# Nanobody variants against phosphatidylethanolamine binding protein 4

The starting design is a 123-residue nanobody that sets all three CDR loops against phosphatidylethanolamine binding protein 4 from Clupeocephala. Every structure and outcome here is a prediction, with no measurement behind it.

Target, possibly a single domain: MCSRNNSICSHNSLTFRDRQNEDFPAIKPPSQRPITKKTYVLVMVDPDAPSRSKQTSAYWRHWLVVDIQGSALKKGQIEGTSLTDYNPPTPPQKSGFHRYQFMLFEQPPGTPVSLTNKEKASRGKWDFQAFITRFDLGEPVATLQFLTQNYKD

Starting binder: EVQLVESGGGLVKPGGSLRLSCAASGFTISKYVTAWFRQAPGKEREFVSAIVGGGPNLYADSVKGRFTISRDNAKNSLYLQMNSLRAEDTAVYYCARIPLLLLLGLPVDDHYWGQGTLVTVSS

Numbering is sequential along each chain, not by an antibody scheme. Binder Y32, V33 and R97 hydrogen-bond to the target's K75–Q77 stretch, while binder P56 sits among target M44, Y86, F102 and F146. In CDR3, L100, L101 and L104 cover hydrophobic target residues, including L42, L73 and L144. Each step modifies the incumbent, the best design so far.

Step 1. R97→Y in CDR3 ranks lower than the start. Arginine hydrogen-bonds to the backbone of target K75, and the tyrosine variant cannot be placed reliably. A rigid ring probably cannot reproduce that bond.

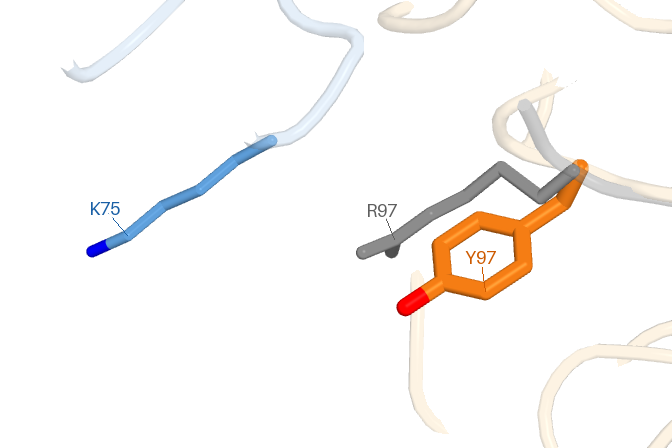
R97→Y near target K75, overlaid on the earlier pose, with the old side chain gray, the new orange and the target blue. The close-ups each come from a single predicted structure, whose polar contacts are dashed; the text follows the consensus of the predictions, so the two can differ.

Step 2. V33→T in CDR1 is predicted to bind worse. Valine pairs with target G76 backbone to backbone, a bond threonine could also make, yet the pose becomes uncertain. The site may disfavor a hydroxyl in place of a methyl.

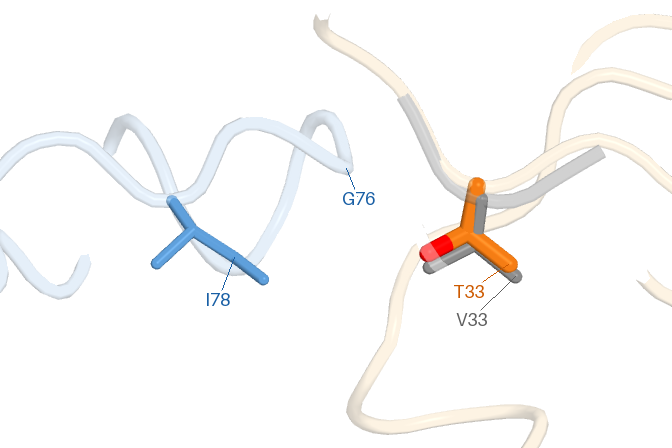
V33→T with target G76 and I78.

Step 3. P56→V in CDR2 is expected to hurt. Proline nestles among target M44, Y86, F102 and F146, whereas the variant has no dependable pose. Valine is also hydrophobic, so proline's shape or backbone constraint may be what matters.

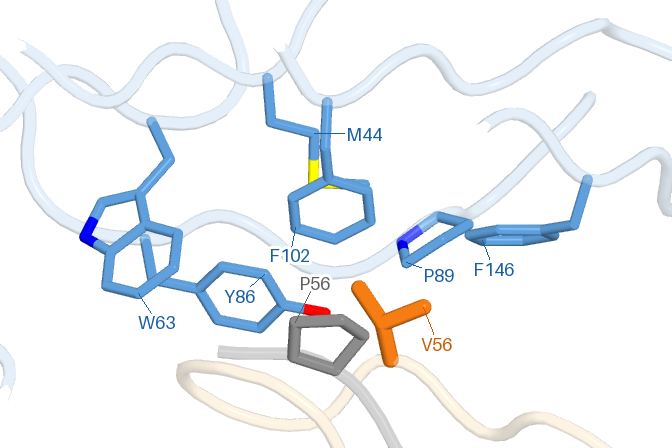
P56→V among target M44, Y86, F102 and F146.

Step 4. L104→M in CDR3 is predicted to bind better and becomes the incumbent. Leucine touches target L104, A142 and L144; methionine keeps the last two and adds F102, M103 and T143. Its flexible, unbranched chain may fit these strands better. The pose shifts, separating binder L100 from target L73 and binder D110 from target K74.

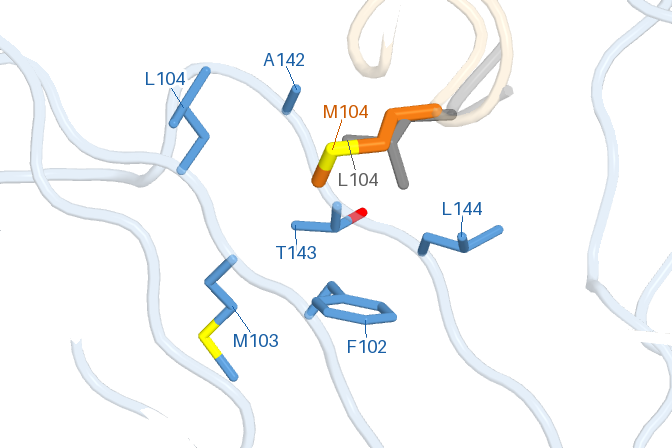
Binder L104→M beside target F102–L104 and A142–L144, overlaid on the new pose.

Step 5. Together, L58→F in CDR2 and P99→F in CDR3 rank far lower. In the incumbent, L58 rests on target I8 and F146, and P99 grazes target L73, K74 and G76. No reliable pose emerges; either new ring could be crowding the interface.

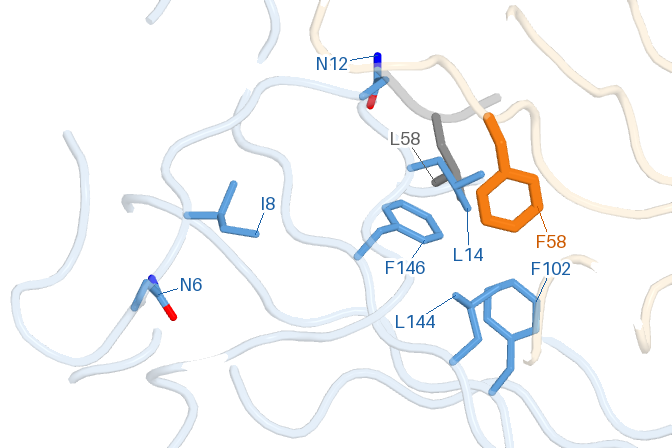
L58→F with target I8, L144 and F146.

Step 6. G55→Y in CDR2 is predicted to destabilize the complex greatly. Glycine only brushes target W63 and Y86, and the variant's placement is uncertain. Despite these aromatic neighbors, the loop may need glycine's small size or backbone freedom.

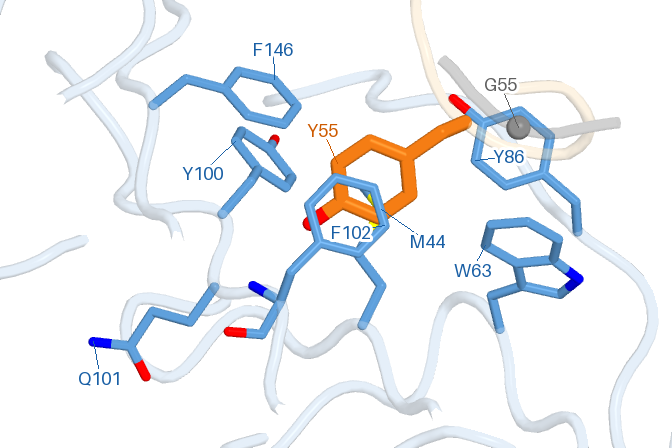
G55→Y near target W63 and Y86, overlaid on the earlier pose.

Step 7. With V33→K, the design is much less likely to bind, by the model. Valine lightly touches target G76 and I78 in the incumbent; lysine yields no trustworthy pose. Taken with threonine, this suggests a preference for a nonpolar side chain.

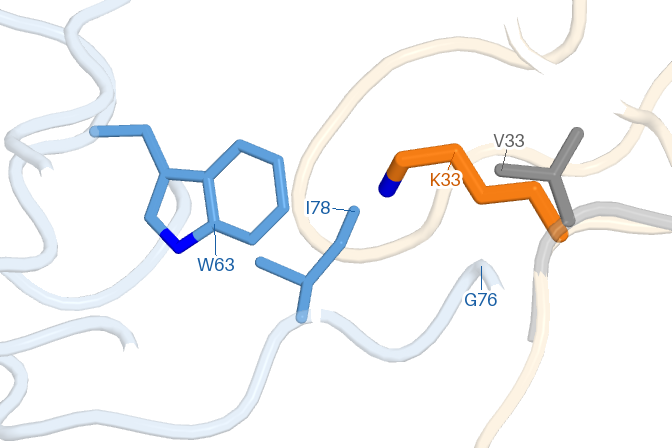
V33→K near target W63, G76 and I78, overlaid on the earlier pose.

Step 8. L103→A in CDR3 ranks far lower. Leucine merely skims target L144, yet the alanine variant has no clear placement. So faint a contact does not explain the drop.

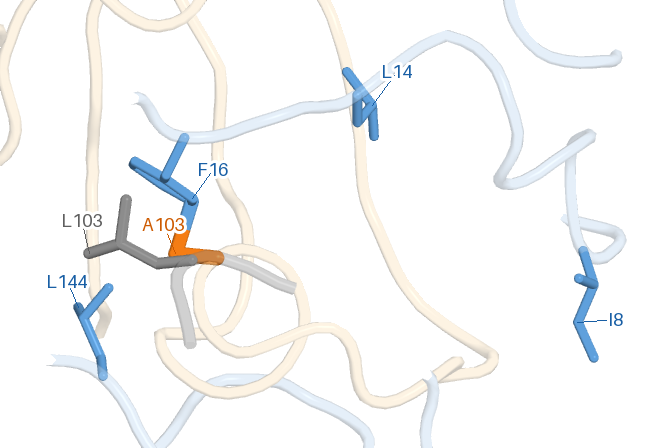
L103→A with target I8, L14, F16 and L144.

Step 9. Combining G54→V in CDR2 with I98→S in CDR3 is expected to hurt badly. G54 grazes target W63 and Y86, I98 grazes target G76, and the variant's pose is unresolved. Either substitution might disturb its loop's shape.

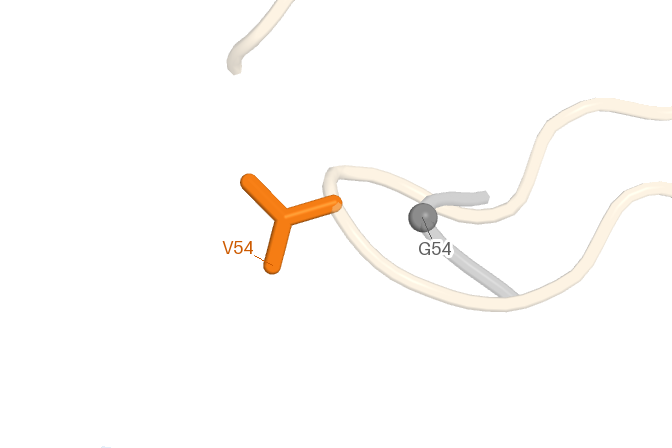
G54→V, with no target residue near enough to draw.

Step 10. L102→P and H111→N, both in CDR3, are together predicted to bind worse. L102 has marginal contact with target L14 and F16, as H111 does with target I27. The pose shifts, and neither replacement touches the target consistently. Proline may bend the loop, but its effect is not isolated.

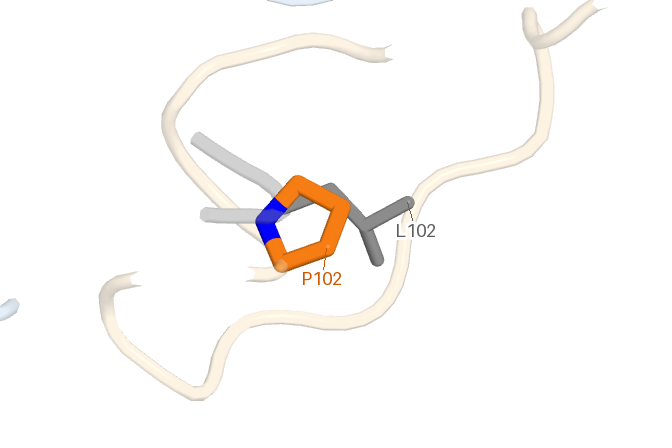
L102→P overlaid on the new pose, with no target residue in drawing range.

Step 11. The pair L58→K and L103→M ranks lower. The binder sits differently: M103 lies against target F24 and L144, where leucine only skimmed L144, but K58 loses leucine's hold on target I8 and F146. A charge plausibly suits that hydrophobic patch poorly, though either substitution could be responsible.

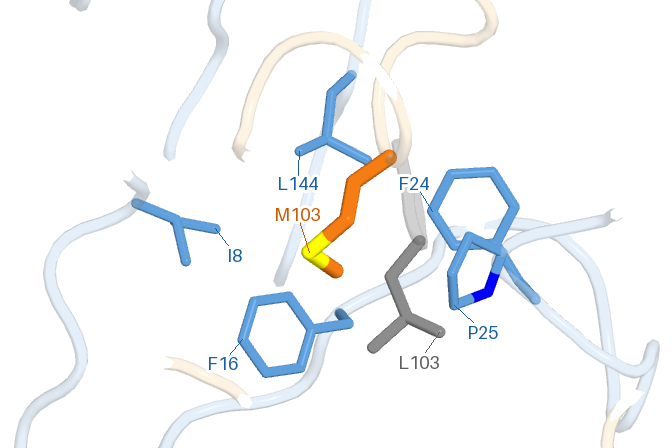
L103→M with target F16, F24 and L144, overlaid on the new pose.

Step 12. D109→L in CDR3 is predicted to bind far worse. Neither side chain has a lasting target contact, but the pose shifts, taking binder L101 off target L73 and binder D110 off target K75. The effect seems indirect, perhaps through loop conformation.

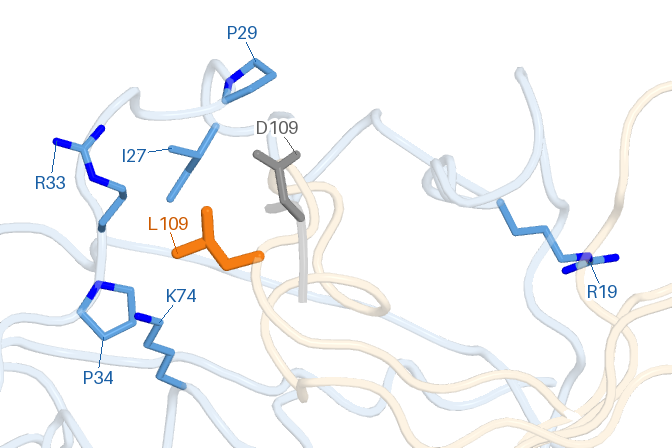
D109→L with target I27, P29 and K74.

Step 13. L58→Y makes binding much less likely, by the model. Leucine's packing against target I8 and F146 gives way to an uncertain pose. Tyrosine may be too bulky or polar, and the phenylalanine and lysine variants are also consistent with a need for an aliphatic residue.

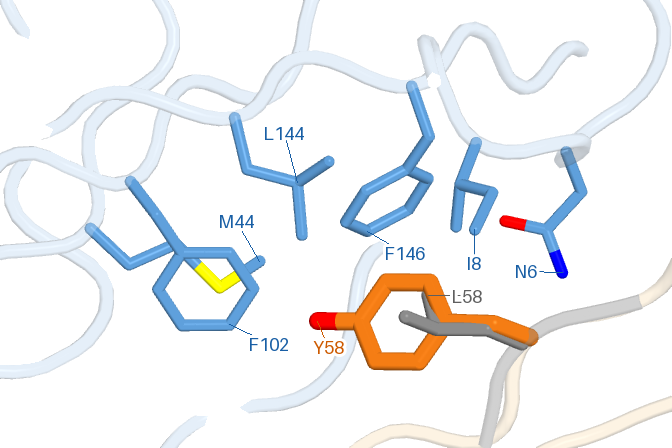
L58→Y near target I8 and F146, overlaid on the earlier pose.

Step 14. L106→V with D109→G, both in CDR3, ranks higher and becomes the incumbent. Valine retains leucine's contact with target A142, and glycine brushes target K74 where aspartate had no steady partner. Binder R97 regains its bond to the target K75 backbone and binder V108 meets target I35, although binder D110 leaves K75. Smaller residues may let the loop settle better, but neither substitution can be credited alone.

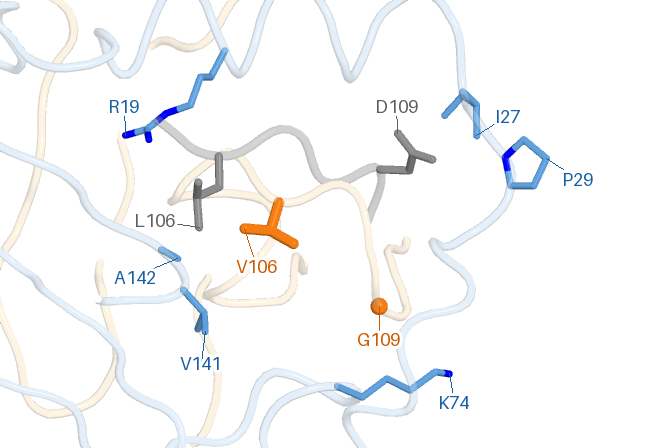
L106→V and D109→G with target I27, K74 and A142.

Step 15. P56→I plus G105→P in CDR3 is predicted to destabilize the complex severely. P56 occupies the target's aromatic cluster, G105 has no steady target partner, and the variant cannot be placed with confidence. Lost fit at 56 or a stiffened CDR3 could account for it.

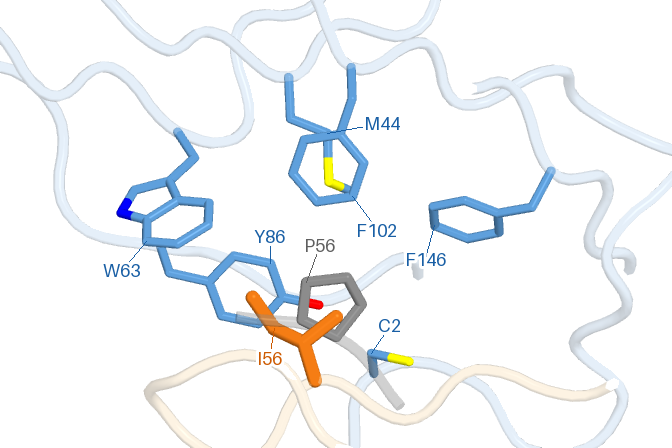
P56→I among target M44, Y86, F102 and F146, overlaid on the earlier pose.

Step 16. P56→L and N57→T in CDR2 together rank far lower. N57 makes no consistent target contact, while P56 engages target M44, Y86, F102 and F146. The pose is again uncertain, as for every variant lacking this proline, though N57→T may contribute.

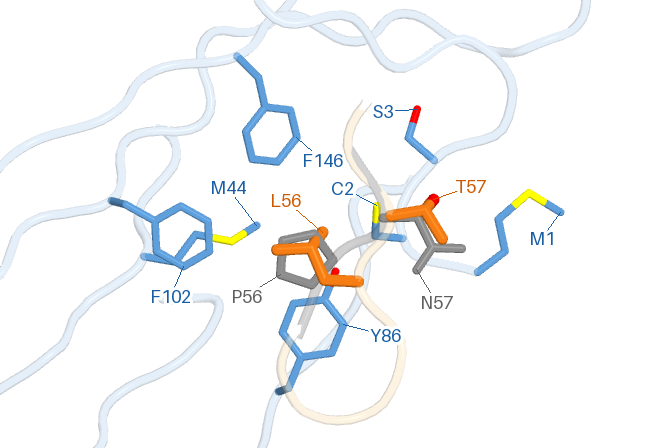
P56→L and N57→T near target M44, Y86, F102 and F146, overlaid on the earlier pose.

Step 17. P99→S is predicted to stabilize the complex and is carried forward. Proline only grazes target L73, K74 and G76; serine settles against K74, and binder V33 recovers its backbone bond with target G76. A small residue with a freer backbone may allow a closer approach.

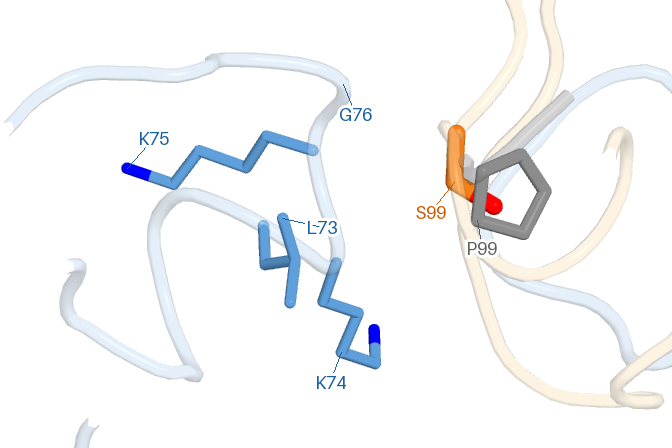
P99→S beside target L73–G76.

Step 18. Pairing L103→V with M104→V is expected to hurt. L103 now has packing and a backbone hydrogen bond with target F16, whereas V103 just brushes target L14 and L144. Of methionine's target partners F102, A142, T143 and L144, V104 keeps only A142. The shifted pose brings binder L58 onto target L144 and binder L100 onto target F102, but binder Y32, F37 and L101 lose target G76, L14 and L73, respectively. One or both valines are probably too short.

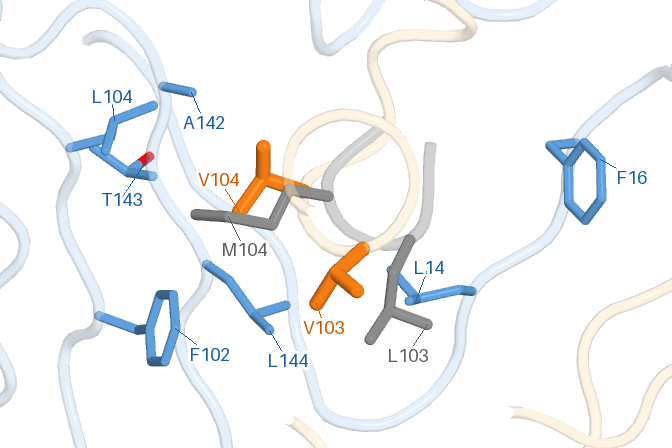
L103→V and M104→V with target F16, F102 and A142–L144.

The best design overall comes from step 17 and carries P99→S, L104→M, L106→V and D109→G. It ranks far higher than the start, with a confidently predicted interface.

Final binder: EVQLVESGGGLVKPGGSLRLSCAASGFTISKYVTAWFRQAPGKEREFVSAIVGGGPNLYADSVKGRFTISRDNAKNSLYLQMNSLRAEDTAVYYCARISLLLLMGVPVGDHYWGQGTLVTVSS

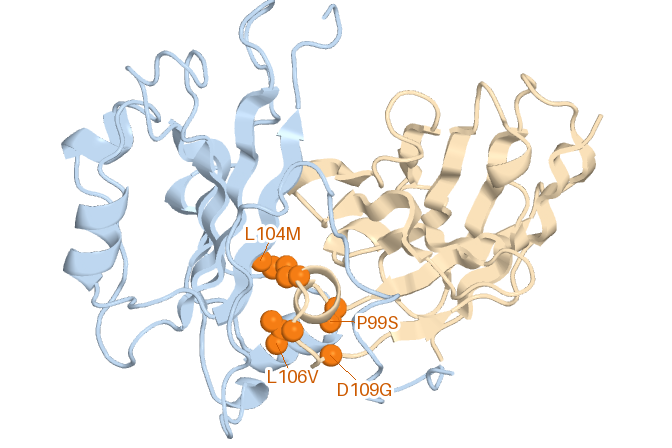
The final complex, with the target pale blue, the binder pale orange and side chains that differ from the start as orange spheres.

The predictions favor a binder that combines hydrophobic packing with hydrogen bonds along target K74–Q77. Binder Y32, V33, R97 and D110 supply those bonds, with D110 also forming a salt bridge to target K74. This stretch appears to suit nonpolar valine at binder position 33, arginine at 97 and a small serine at 99.

For packing, the model prefers proline at binder position 56, against target M44, W63, Y86, F102 and F146, with glycine at 55 and leucine at 58. In CDR3, L100 and L101 cover target L73, leucine at 103 meets target F16, and a long, flexible methionine at 104 spans target F102 and A142–L144. Binder V106 and G109 are favored as a pair. The predictions argue against replacing binder P56, putting tyrosine at 55, 58 or 97, adding polarity at 33, shortening 103, or placing leucine at 109.